Shaping a minibinder to a cadherin domain of protocadherin gamma-A6

A surface that mixes greasy side chains with polar groups poses a double problem: a partner must cover the former while compensating the latter for the water they lose. The site on this cadherin domain of human protocadherin gamma-A6 was such a surface, assembled from strands, loops and a short helix. A 93-residue helical minibinder was mutated against it, with each trial built on and compared with the best design so far, called the baseline. All structures and changes in binding were computed, and none was confirmed by experiment.

Target sequence: TQPVYRVSVPENLPVGTPVLAVTATDQDEGVHGEVTYSFVKITEKISQIFCLNVLTGEISTSANLDYEDSSFYELGVEARDGPGLRDRAKVLITILDVNDNVPEV

Starting binder sequence: GPSLAAMARAALRALRRRDVRAFRRLLERYRPSPEEAYPLAQQVQARAGVRSEEGRRRLVRLKRELFRASERGDPRIFDLLVEFFRVAVRYMQ

A model of the two together, with the target as the first chain:
């Protein structure tokens, strides 16, 4: 079974802000393995908007979010434990429409 | 060959020292696959913490080129990766 991460973020999130972290769980881990994280089957658009930390699994923004451009993203993330083991997760990101009109009074 | 994690840590050491030549030597020695090259760029971007608009625009443009190069197996992917690293060094705090 593939885990699914769900998060909602406002469209005005500053660039570089963490969105969530994906964490591989390994019940057989007696010694910490070298777990690395990578995107799977991402589009060019997603590659420009999101950044994934290979060592920590943290996803952050690398470009401004725009609700009118897209209100939803699906990302695939793969965790590898050394040369052989691969686990995948699905990350669902909902972009919240934000009223950015500042009250004039 | 070293694992992706080992290569990522070596790239981070080169980044902390702002040492483009060390990064180039890392790529020449370990010759990451196209599958590994793009995650290395992501690691550099995540750690560099570039805040300026110009630096971010340059990194995003290069990341797009790296993505396209990876999709087609373009042999220039490693030159692009070195340039990505150089830009990150230039604009990191």

The first trial introduced Q42R/R64L, under which binding was predicted to be far worse. Binder Q42, in helix 3, had packed against target F39, C51 and L52 and hydrogen-bonded to the L52 backbone. Binder R64, in helix 4, had rested on target E44 and Q48, hydrogen-bonding to the latter. The variant had no reliable modelled pose and was discarded. Arginine may have been too long for the first site, and leucine could not make the hydrogen bond at the second, but the effects were inseparable.

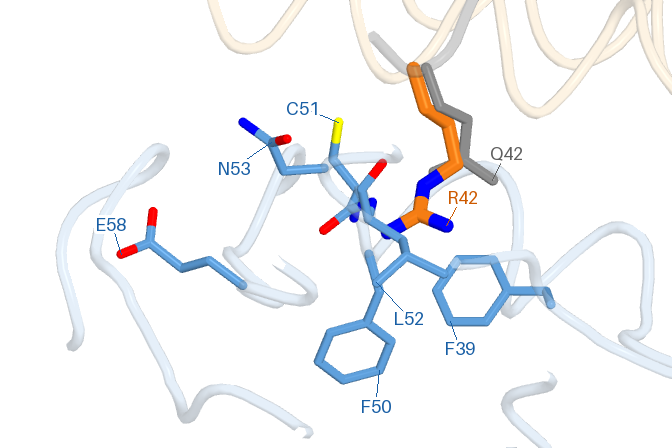
Q42R overlaid on the baseline pose near target F39, C51 and L52, with the old side chain gray, the new one orange and target residues blue. Only one of the repeated predictions is pictured each time, with dashes for its possible hydrogen bonds; the description keeps to bonds found in a majority of the models.

The effect of L4I/A5G/Q42S/Q43K on predicted binding was strongly detrimental. In binder helix 1, L4 had lain against target T36 and V54, and A5 against target E34. Binder Q43, in helix 3, had covered target V54 and L55 and hydrogen-bonded to their backbone. No dependable complex emerged. Serine shortens the reach of position 42 and glycine tends to loosen a helix, so several explanations were available.

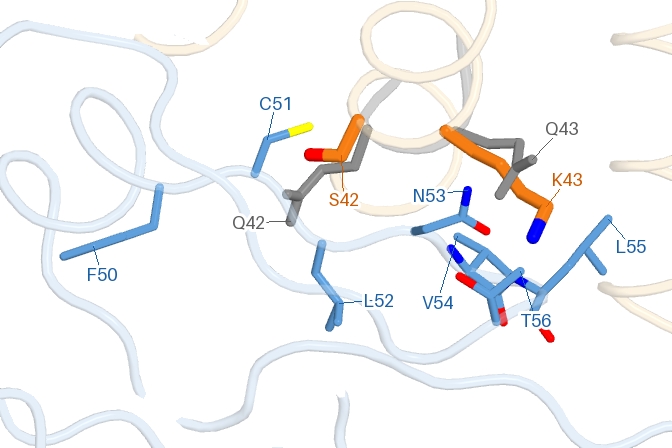
Q43K and Q42S overlaid on the baseline pose beside target C51, L52, V54 and L55.

Next L4R/Q42K/Q45I/R68F was examined, and modelled binding was greatly diminished. Binder Q45, in helix 3, had touched target C51, while binder R68, in helix 4, had formed a salt bridge with target E44. Phenylalanine could not keep that ion pair, and two new charges replaced neutral residues that had faced partly nonpolar surface. With the binder's placement uncertain, no single cause could be identified.

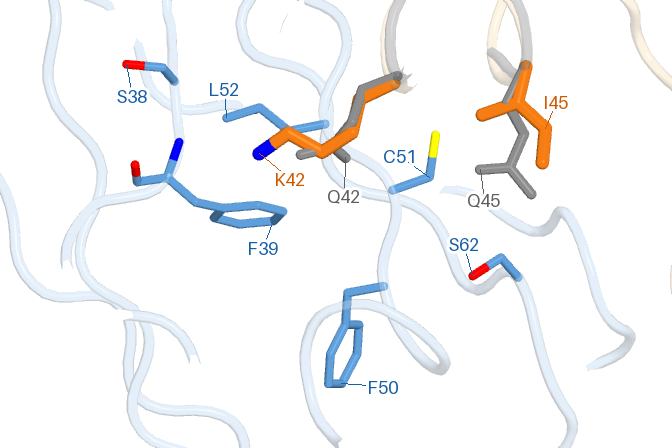
Q42K and Q45I overlaid on the baseline pose near target F39, C51, L52 and S62.

After A6H/Q42V, predicted binding moved sharply downward, again without a trustworthy pose. Binder A6, in helix 1, had only grazed target E34, so suspicion fell mainly on position 42. Valine is short, branched and a poor helix former, and plausibly could not reach target F39 as glutamine had. A contribution from the histidine was not excluded.

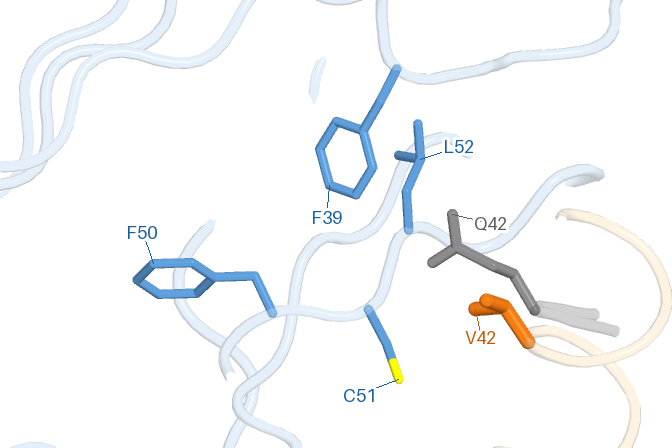
Q42V with target F39, F50, C51 and L52.

With R64Y installed, the design was predicted to be a roughly equivalent binder, and the baseline stood. Tyrosine still lay against target E44 but gave up the contacts with target Q48. Binder Q42 also lost its hydrogen bond to target L52, and binder F67 its packing on target E44 and S47. These interactions appeared dispensable here, suggesting that any need for Q42 involved more than that one bond.

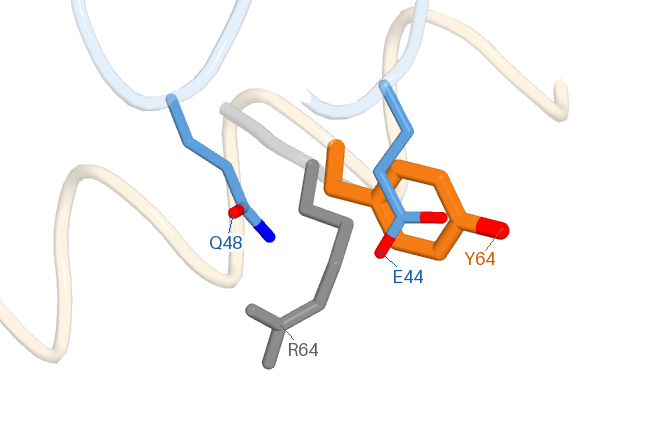
R64Y with target E44 and Q48.

Under L4Y/A5I, binding was expected to be far worse. Both mutations enlarged residues of binder helix 1, where leucine had met target T36 and V54 and alanine had met target E34. The model could not place the variant with assurance. Crowding was a reasonable inference, though either residue might have been responsible.

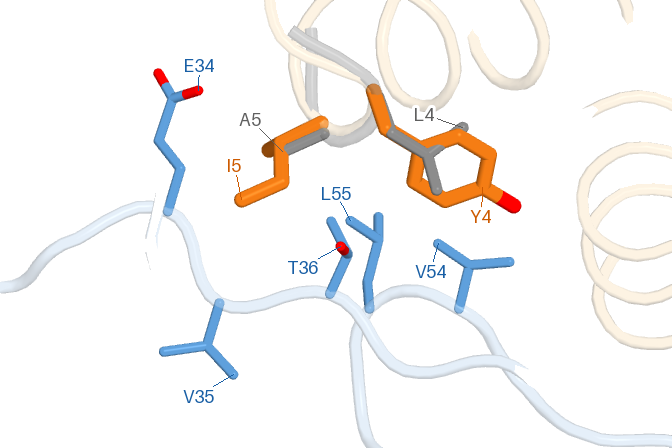
A5I and L4Y overlaid on the baseline pose near target E34, T36, V54 and L55.

The computed effect of Q42I/Q43S was heavily detrimental, and no credible pose remained. The two binder glutamines had together spanned target F39, C51, L52, V54 and L55, bonding to backbone along the way. Isoleucine has no polar tip, and serine was probably too short to substitute. Every variant that replaced Q42 had fared badly, although each carried at least one other mutation.

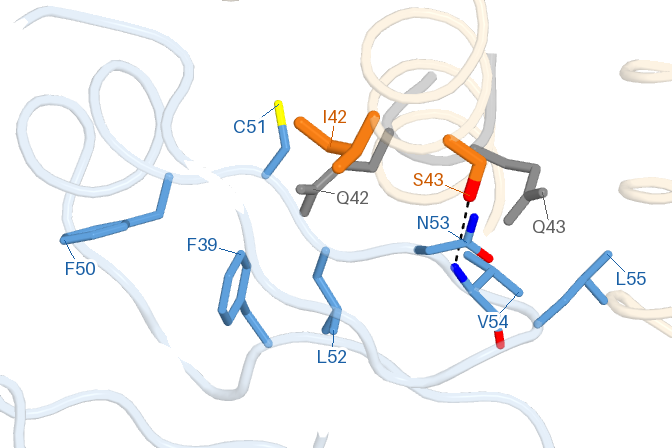
Q43S and Q42I with target F39, C51, L52, V54 and L55.

When Q45H/K63R/F67R/R68E was examined, predicted binding was severely diminished. In binder helix 4, K63 had hydrogen-bonded to the backbone of target S47 and F50, and F67 had covered target I42, T43, E44 and S47. The mutations removed that aromatic cover and put a negative charge where R68 had paired with target E44. Either could have hurt, but the new arrangement was too uncertain to interpret.

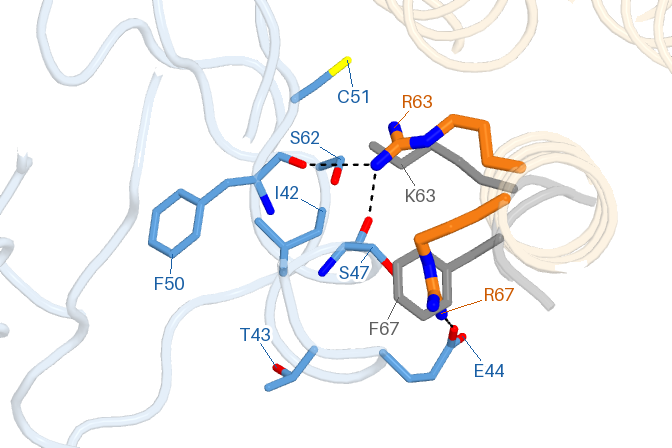
K63R and F67R with target I42, T43, E44, S47 and F50.

After E35H, modelled binding moved neither up nor down to any clear degree. Neither glutamate nor histidine at this position in binder helix 3 kept a persistent contact with the target, which probably explained the indifference. The starting design remained the baseline.

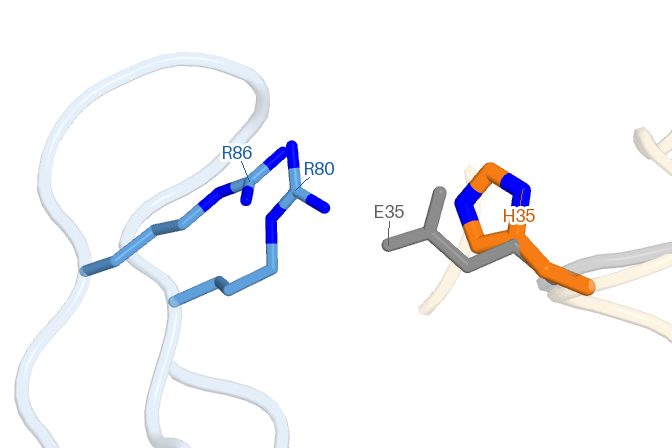
E35H with target R80 and R86.

With V60M installed, the design was predicted to be a far superior binder. Valine, in binder helix 4, had touched only target Q48, whereas methionine also reached target S62. The longer, flexible side chain presumably filled space between the target's helix and a neighboring loop, showing how a nonpolar group can pack usefully against polar residues. This single mutation gave the new baseline.

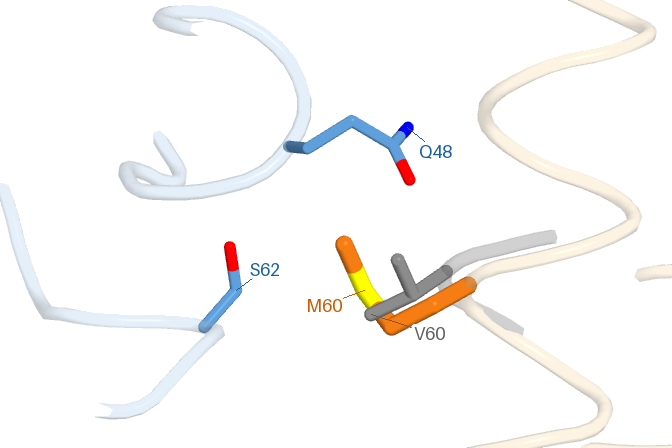
V60M with target Q48 and S62.

Under P39K/M60L, predicted binding was better, and both mutations were carried forward. Proline, in binder helix 3, had only brushed target S38 and V54, while lysine settled against S38. Leucine preserved methionine's contacts with target Q48 and S62, and its backbone now hydrogen-bonded to Q48. The gain could have come from a more regular helix, the added contacts or both.

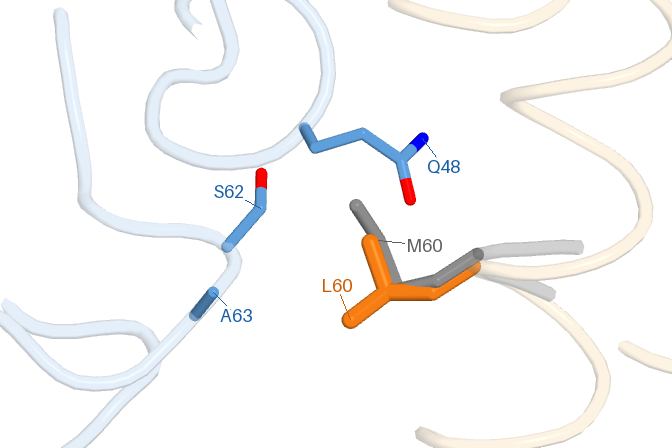
M60L with target Q48, S62 and A63.

The effect of Q45H on computed binding was essentially neutral, and it was not kept. In this baseline, binder Q45 had packed on target C51 and hydrogen-bonded to target S62, and histidine retained only the packing. The bonds from binder Q42 and Q43 to the backbone of target L52 and L55 also disappeared. Losing them evidently cost little overall.

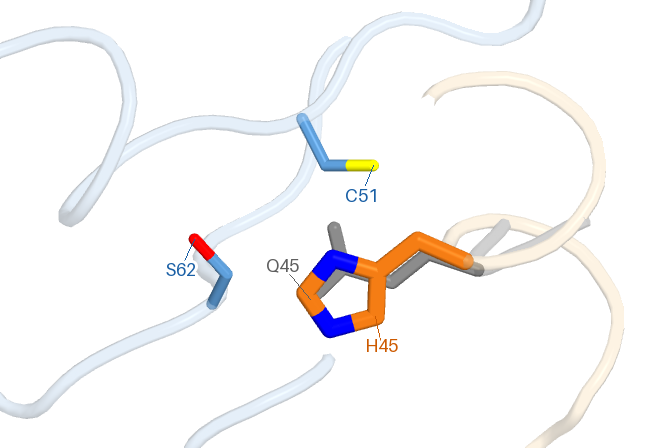
Q45H with target C51 and S62.

The following trial examined L12E/Y38F/Q43H/Q45H, and predicted binding was enhanced. Binder H43 packed against target N53, V54 and L55, keeping glutamine's hydrogen bond to the V54 backbone but not those to N53 and L55. Binder H45 lay against target C51 and S62. Binder F38, in helix 3, only skimmed target I42 and S47, and binder position 12, in helix 1, remained marginal to target L55. Binder A8 gained contact with target V54 and binder K63 with target S47, while Q42 lost its bond to target L52.

Flat rings offering both surface and polarity may have suited this mixed patch. Since Q45H alone had been neutral, the benefit presumably needed at least one of its companions. All four mutations entered the baseline.

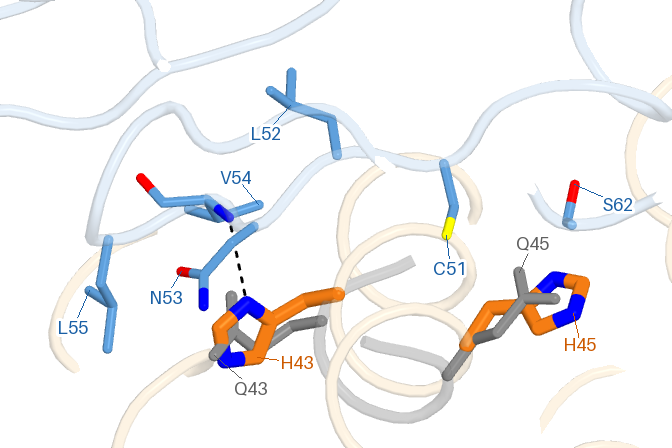
Q43H and Q45H with target C51, N53, V54, L55 and S62.

After L4A/F67W, modelled binding moved neither appreciably upward nor downward, and the baseline was retained. Alanine lost leucine's packing on target V54 and scarcely reached target T36, but binder K39 took up contacts with both. Tryptophan kept the packing on target T43, E44 and S47 and exchanged that on target I42 for a hydrogen bond to its backbone. Both changes may have been tolerated, or one may have offset the other.

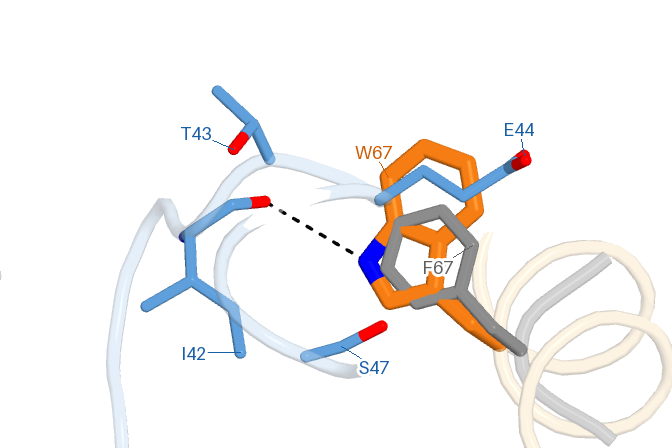
F67W with target I42, T43, E44 and S47.

With H45A/K63W installed, the design was predicted to be a markedly inferior binder. Alanine withdrew from target S62 and hardly met target C51. Tryptophan hydrogen-bonded to target S47 and packed on S47 and Q48, but lacked lysine's bond to the target F50 backbone. Binder L60 and R64 lost their hydrogen bonds to target Q48, and R64 its packing on target E44. The bulky ring may have disturbed its neighbors while alanine left a gap, and neither mutation was kept.

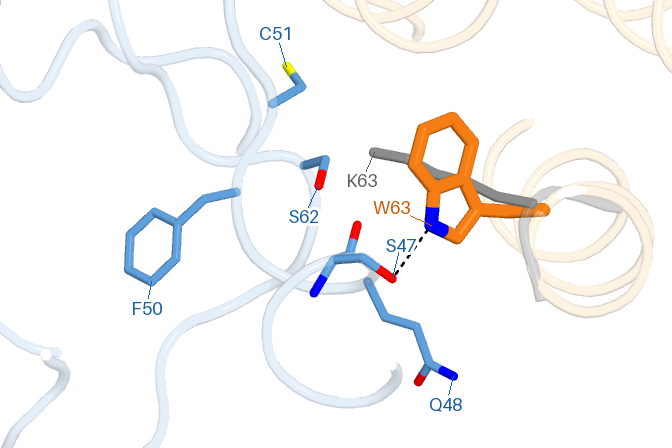
K63W with target S47, Q48, F50, C51 and S62.

Under L60F, predicted binding was practically unaffected. Phenylalanine maintained the packing and backbone hydrogen bond with target Q48 but touched target A63 instead of S62, and binder R64 lost its bond to Q48. The site seemed to accept several nonpolar side chains larger than valine, with no further reward for a ring. Leucine stayed.

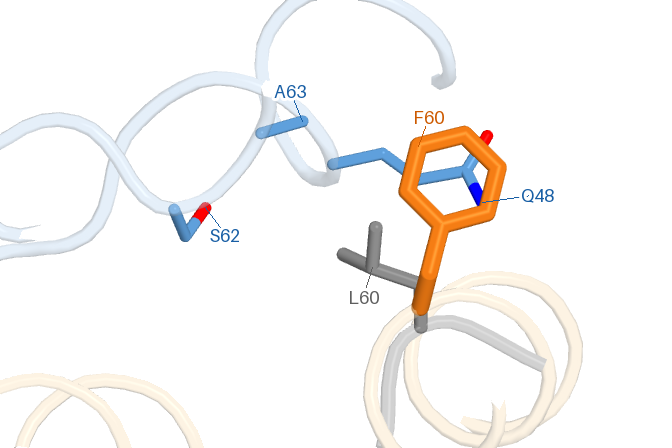
L60F with target Q48, S62 and A63.

The best design therefore carried L12E/Y38F/P39K/Q43H/Q45H/V60L. It had a confidently modelled interface and was predicted to bind far better than the starting design.

Final binder sequence: GPSLAAMARAAERALRRRDVRAFRRLLERYRPSPEEAFKLAQHVHARAGVRSEEGRRRLLRLKRELFRASERGDPRIFDLLVEFFRVAVRYMQ

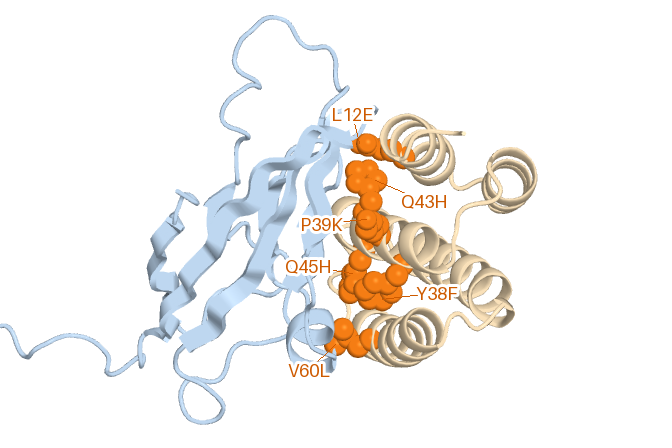
The final complex, with the target pale blue, the binder pale orange and side chains that differ from the start as orange spheres.

Overall, the predictions favored a nonpolar residue longer than valine at binder position 60, against target Q48 and S62, which was the clearest lesson from a single mutation. In helix 3 they favored keeping Q42 against target F39 and, on evidence from combined mutations, K39 beside target S38, H43 over target N53, V54 and L55, and H45 against target C51 and S62. In helix 4 they favored K63 bonding to the backbone of target S47 and F50, an aromatic residue at 67 over the I42 to S47 stretch of the target, and positive charge at 68 beside target E44, while position 64 accepted arginine or tyrosine.

The changes to avoid, all inferred from grouped mutations, were replacing binder Q42, enlarging binder positions 4 and 5 together, pairing a small residue at 45 with a bulky one at 63, and removing the ring at 67 while reversing the charge at 68. Better predicted binding went with fuller side-chain packing more consistently than with the preservation of any one hydrogen bond.